Two stretches of β-strand at this site offer backbone hydrogen bonds, with nonpolar side chains between them and charged ones nearby. A binder must satisfy that backbone while also accommodating both kinds of side chain. The target is a PhoD-like phosphatase metallophosphatase domain-containing protein from Hydrogenobacter sp. T-8, possibly just one domain of it.

Target sequence: MLGADPKRWFFSKLREGNYRWKVWASSVQFSRSQTDGKFGSLDAWDGYAGERSQILNFLKERGMNNLIAITGDRHASLVTEIPESYERPERLLGAEFMTPAVSSINAKEGGWWRRNWSYASLEEFQQAEMKQNPWIRHINSIDCWGYSVLRLAKDSAVCTIYSVDKYRKDSEKKIDAQFTYANGRLERA

Starting minibinder, 63 residues: GDPVYDVTIAGKRPFVIDVSEDGRKLTVSQQNPDDEDDPDSADLLIDIDLAAGAHSEVTVKDN

Predicted structure:
């Protein structure tokens, strides 16, 4: 079933021509996250690092810097750069925006991250994660509904990550994060 | 002026959104979720064409 593989499917779409913006919505994180030598999920692209490198090299070779990834599967919002190389991450090919998801397991109560790391709190783990993965620009661990609105204009992509408090029946959406990707740079708005 | 798209993204299914070079066309391509393992499934396509200077709101959800 090689043709149904989402990673191969995405790569085929990436090769289809020239676009002002290429937005890729995926269920798993694309960008690298390695803390104390360990990866958060090998079901995501950290388990397919060779394939990720092929994609980054393709974008680099074509001079493309217009990739926007919209991802999920983590009980957090996350905003991260997509560098051309994680060994020399100064030049960006795009940005990734992870929408928070609701689940039956509360992330702050020590679920997934305590299986691999011994930090005293989720907040301390996340601080270590951001320090060790400098392309990560924002992490907010929340257990809420989320969605993203992406404003695509000629020279900029602005992503607003919204959350809705699941404990209030009449709650308004709240901005969790807002970032602008333009001119090969990712900046908080 | 150039077209602007506000795209609401709520789903996690694999899909791609392409904005054409001139900005006038937005295409959403979804991998066909055909039951199980048919590698020959055609992509599902949605095209939205805009006049110059128009603004569009687009919502993309899981299939």
């Amino acid at each position: 079933m090689l043709g149904a593989d989402p990673k191969r499917w995405f790569f085929s779409k990436l090769r289809e021509g020239n676009y002002r913006w290429k937005v890729w919505a995926s269920s798993v994180q694309f960008s690298r996250s390695q803390t104390d030598g360990k990866f958060g999920s090998l079901d995501a692209w950290d388990g397919y690092a060779g394939e990720r490198s092929q994609i980054l090299n393709f974008l680099k070779e074509r001079g493309m810097n217009n990739l926007i990834a919209i991802t999920g599967d983590r009980h957090a919002s996350l905003v991260t750069e997509i560098p051309e190389s994680y060994e020399r991450p100064e030049r960006l090919l795009g940005a990734e925006f992870m929408t928070p998801a609701v689940s039956s397991i509360n992330a702050k109560e020590g679920g997934w991250w305590r299986r691999n790391w011994s930090y005293a709190s989720l907040e301390e783990f996340q601080q270590a994660e951001m320090k060790q993965n400098p392309w990560i620009r924002h992490i907010n661990s929340i257990d809420c509904w989320g969605y993203s609105v992406l404003r695509l204009a000629k020279d900029s992509a602005v992503c607003t990550i919204y959350s809705v408090d699941k404990y209030r029946k009449d709650s308004e959406k709240k901005i969790d994060a807002q970032f602008t990707y333009a001119n090969g740079r990712l900046e908080r708005a | 002026g150039d077209p602007v798209y506000d795209v609401t993204i709520a789903g996690k299914r694999p899909f791609v959104i392409d904005v054409s070079e001139d900005g006038r066309k937005l295409t959403v391509s979804q991998q066909n979720p055909d039951d199980e393992d048919d590698p020959d499934s055609a992509d599902l396509l949605i095209d939205i064409d805009l006049a110059a200077g128009a603004h569009s709101e687009v919502t993309v959800k899981d299939n």

Every outcome here comes from scoring the interface of a predicted structure, so neither structures nor outcomes are measured.

At the start, binder strand 1 pairs with target Ser148, Leu150 and Leu152, while strand 2 runs along target Arg20 to Ala25. Each trial alters the current lead, the best design so far. Residues belong to the binder unless marked as the target's.

## Trial 1: Positions 7 and 22

Val7Ala with Asp22Tyr ranks worse than the starting design. Val7, in strand 1, makes a backbone hydrogen bond with target Leu150, and loop residue Asp22 grazes target Arg20. The variant docks differently, and neither replacement holds a steady contact. Alanine favors strands less than valine does, but either change could be responsible.

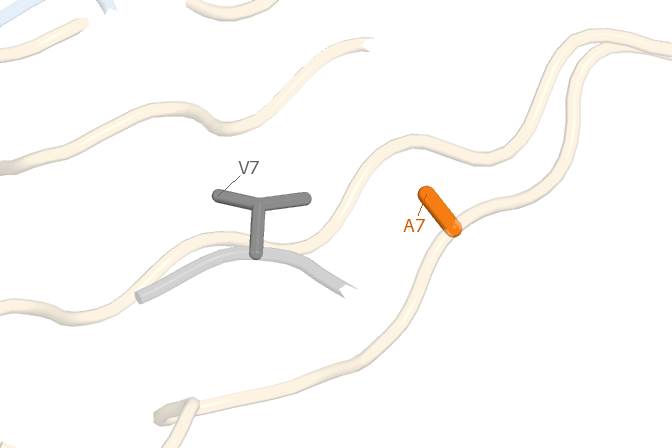
Val7Ala, with the old binder overlaid on the new pose; close-ups show old side chains gray, new ones orange and target residues blue, though none is near enough here. Each close-up shows one of several predicted models, with close polar atoms joined by dashes; the text goes by what most predictions agree on, which may be fewer bonds.

## Trial 2: Position 9

Ile9Gln gives a far poorer predicted binder. Ile9, in strand 1, rests against target Ile70 and pairs with the backbone of target Ser148. The variant cannot be placed reliably, suggesting that a polar amide suits this nonpolar spot badly.

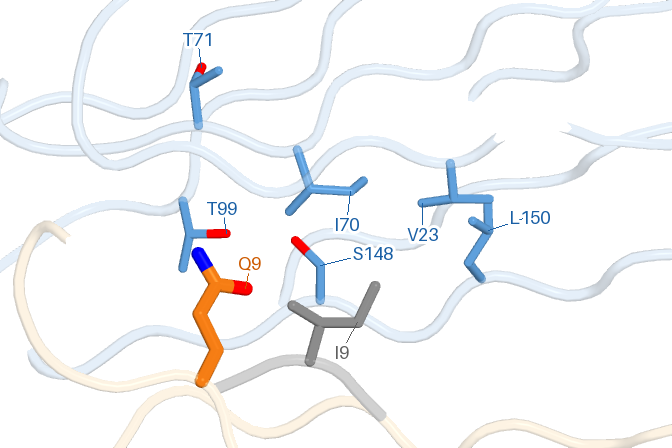
Ile9Gln, overlaid on the earlier pose, with target Val23, Ile70, Ser148 and Leu150.

## Trial 3: Position 20

Ser20Thr ranks about the same, so the starting design remains the current lead. Either loop residue only brushes target Tyr19 and Arg20, so the added methyl group probably has little to engage.

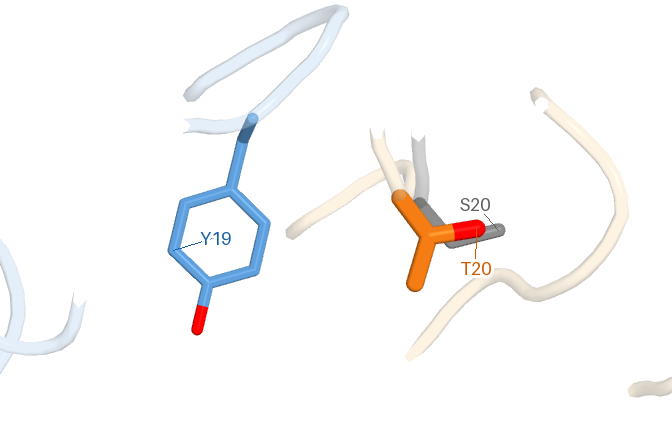
Ser20Thr beside target Tyr19.

## Trial 4: Positions 31 and 55

Gln31His and His55Glu together are predicted to improve binding, and both are carried forward. In strand 3, His31 keeps glutamine's contact with target Trp9 and adds target Ala4. In strand 5, Glu55 turns a glancing contact with target Arg151 into a salt bridge. These gains may outweigh Asp43 losing target Trp9 and Lys13, though neither change is tested alone.

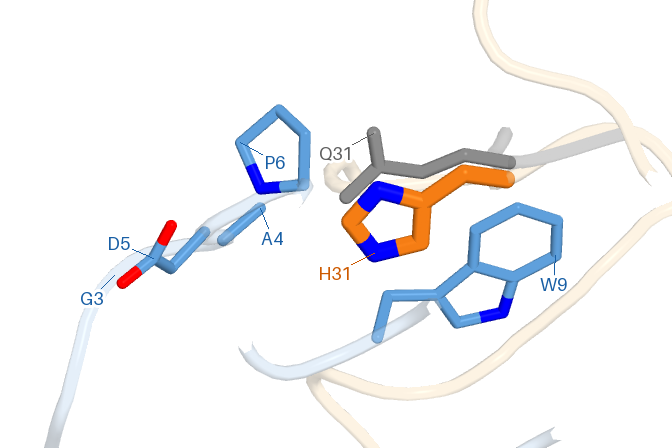
Gln31His with target Ala4, Pro6 and Trp9.

## Trial 5: Positions 4 and 18

With Val4Trp and Asp18Trp, the design ranks far lower than the current lead. Val4, in strand 1, lies against target Arg151 and Ala153, whereas Trp4 finds no steady partner. In strand 2, Trp18 still touches target Tyr19 and Lys22 and adds Lys13, but gives up the salt bridge to target Lys22. Extra bulk apparently cannot replace what is lost.

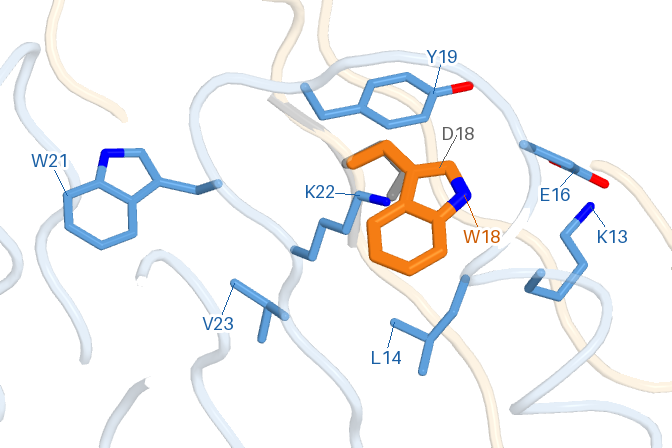
Asp18Trp with target Lys13, Tyr19 and Lys22.

## Trial 6: Positions 5 and 55

Tyr5Phe plus Glu55Gln is far inferior by the score. The binder shifts, and position 5 in strand 1 loses its backbone bond to target Leu152. Neutral Gln55 touches target Ala153 instead of bridging to target Arg151. The missing charge may matter, but its effect cannot be separated from that of the missing hydroxyl.

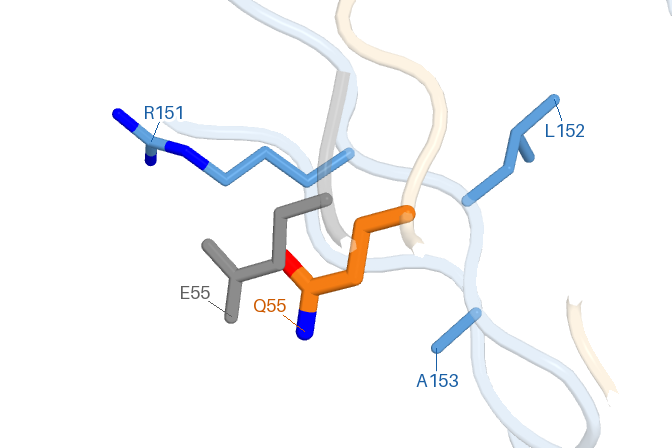
Glu55Gln, with the old binder overlaid on the new pose, near target Arg151, Leu152 and Ala153.

## Trial 7: Position 21

Glu21Arg ranks higher and joins the current lead. Both versions of this loop residue contact target Asn18 and Tyr19 and make a backbone hydrogen bond to target Arg20. The charge is reversed, but the contacts do not explain the gain.

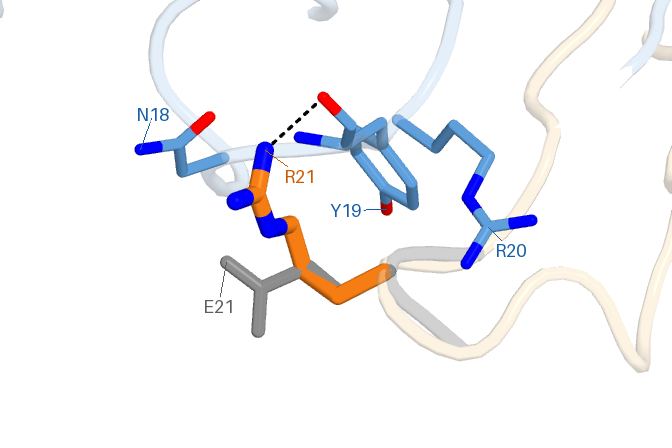
Glu21Arg with target Asn18, Tyr19 and Arg20.

## Trial 8: Positions 11 and 56

Gly11Leu and Ser56Val yield a better predicted binder, and both are kept. Neither original residue has a steady target contact. Now Leu11 reaches from its loop to target Ala25, Ser26 and Thr71, while Val56 in strand 5 sits against target Leu152 and pairs with its backbone.

The pose shifts, and Asp2 loses its salt bridges to target Arg20 and Lys154. Strand 5 now occupies the edge first held by strand 1. Leucine's nonpolar surface and valine's preference for strands may both contribute.

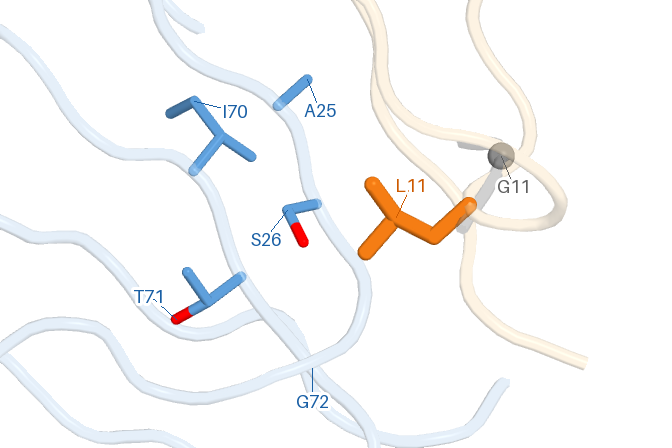
Gly11Leu with target Ala25, Ser26 and Thr71.

## Trial 9: Positions 11 and 14

The pair Leu11Met and Pro14Ala ranks lower. Met11 trades target Ala25 for Ile70, while Ala14, also in a loop, keeps target Trp9 but loses Trp24. Proline's ring may supply both packing and rigidity, although the methionine could share the blame.

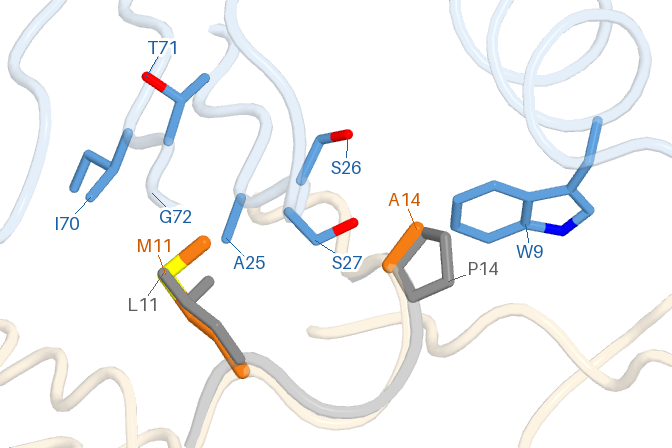
Leu11Met and Pro14Ala with target Trp9, Ala25, Ser26, Ile70 and Thr71.

## Trial 10: Positions 17 and 58

Ile17Tyr with Val58Met is predicted to impair binding greatly. Ile17, in strand 2, meets target Val23 through both packing and backbone pairing. Tyr17 instead hydrogen-bonds to the backbone of target Ala25 and Ser27 in a shifted pose. Met58, in strand 5, keeps its backbone bond to target Leu150 and gains packing there and on target Val23. The larger side chains may push strand 2 out of register.

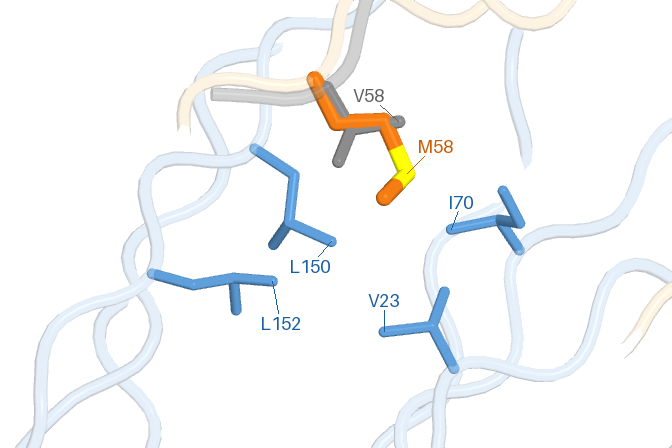
Val58Met with target Val23, Ile70, Leu150 and Leu152.

## Trial 11: Positions 16 and 40

Combining Val16Tyr and Asp40Asn makes a poorer predicted binder. Val16, in strand 2, nestles among target Trp9, Lys13, Lys22 and Trp24, and tyrosine retains only Trp9 and Lys13. At loop position 40, a salt bridge to target Arg8 gives way to hydrogen bonding and packing with target Trp9. Poorer fit, lost charge pairing or both could account for the drop.

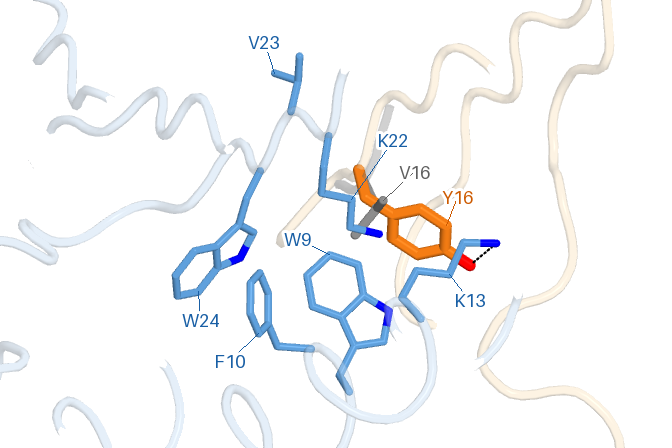
Val16Tyr with target Trp9, Lys13, Lys22 and Trp24.

## Trial 12: Positions 16 and 56

Val16Pro alongside Val56Leu ranks far worse. The binder adopts another pose, with Pro16 making no lasting contact. Leu56 keeps the backbone bond to target Leu152 but loses valine's packing. Proline lacks a backbone NH and tends to disrupt strands, so it plausibly distorts strand 2, though it is not tested alone.

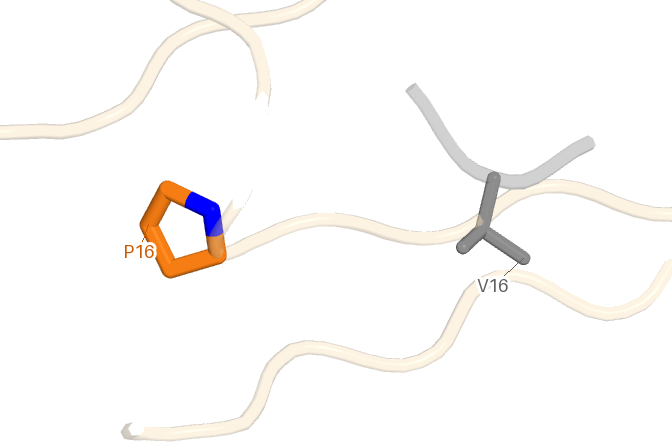
Val16Pro, with the old binder overlaid on the new pose and no target residue near enough to draw.

## Trial 13: Positions 22 and 57

By the score, Asp22Tyr with Glu57Trp is far inferior. Position 22 loses its backbone hydrogen bond to target Arg20. In strand 5, Trp57 still lies against target Val149 and Arg151 but cannot form glutamate's salt bridge with that arginine. The binder shifts, perhaps because these polar links help position it.

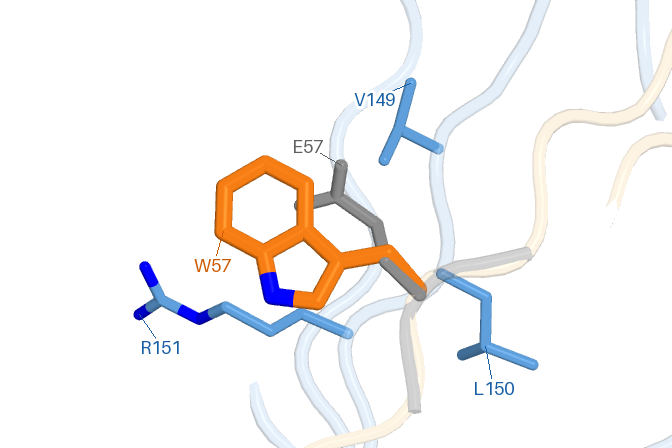
Glu57Trp with target Val149, Leu150 and Arg151.

## Trial 14: Positions 20 and 62

The variant carrying Ser20Pro and Asp62Lys ranks far lower. In the current lead, Ser20 only skims the target, while loop residue Asp62 hydrogen-bonds to the backbone of target Asp73 and Val102. Proline might strain its loop and lysine might upset those bonds, but with no reliable pose both ideas are tentative.

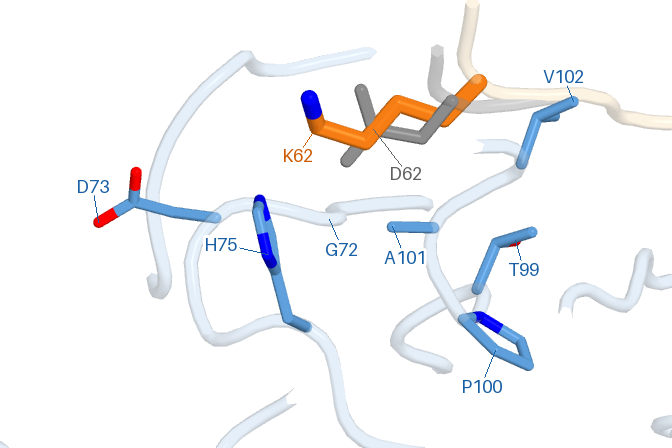
Asp62Lys with target Asp73, His75 and Val102.

## Trial 15: Positions 11 and 15

Leu11Lys and Phe15Tyr leave the ranking essentially level and are not kept. Lys11 exchanges leucine's packing for contact with target Ser27 and a salt bridge to target Asp73, which may compensate. In strand 2, Tyr15 preserves phenylalanine's packing and backbone bond with target Ala25.

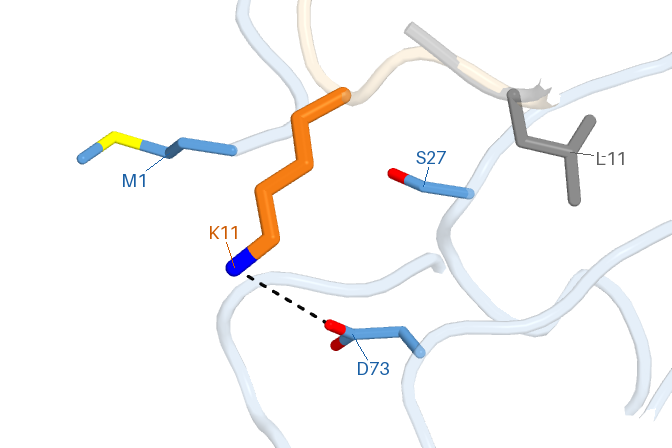
Leu11Lys, with the old binder overlaid on the new pose, near target Met1, Ser27 and Asp73.

## The resulting design

The best design comes from trial 8 and carries Gly11Leu, Glu21Arg, Gln31His, His55Glu and Ser56Val. It ranks far better than the start, and its interface is confidently predicted.

Final sequence: GDPVYDVTIALKRPFVIDVSRDGRKLTVSQHNPDDEDDPDSADLLIDIDLAAGAEVEVTVKDN

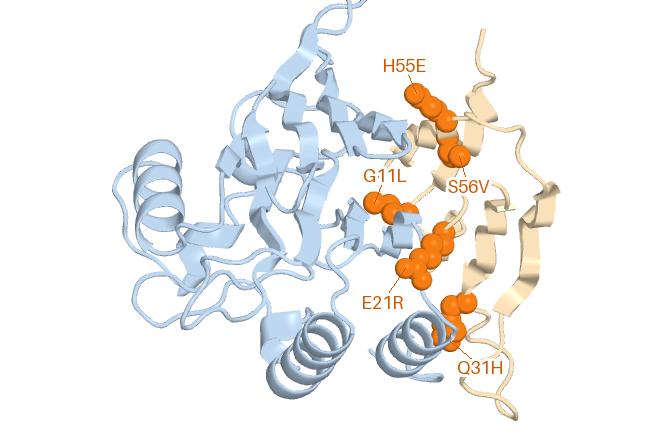
The final complex, with the target pale blue, the binder pale orange and side chains that differ from the start as orange spheres.

## What this target wants

The predictions favor backbone pairing along both target strands. Phe15, Ile17 and Val19 follow target Arg20 to Ala25, while Val56, Val58 and Val60 follow target Ser148 to Leu152. Branched nonpolar side chains appear to suit these strands, including Val16 beside target Trp9 and Trp24. Pro14 and His31 add packing around target Trp9.

Around this core, the favored design sets acidic residues against basic ones: Asp18 at target Lys22, Asp40 at target Arg8, and Glu55 and Glu57 at target Arg151. Position 21 prefers arginine to glutamate for unclear reasons, and position 11 seems to accept either leucine's packing or lysine's salt bridge.

The predictions disfavor glutamine at position 9 in the starting pose. Judging from paired changes, they also discourage removing those acidic partners or Asp62, placing proline at 16 or 20, and introducing large aromatics at 4, 16, 17 or 22.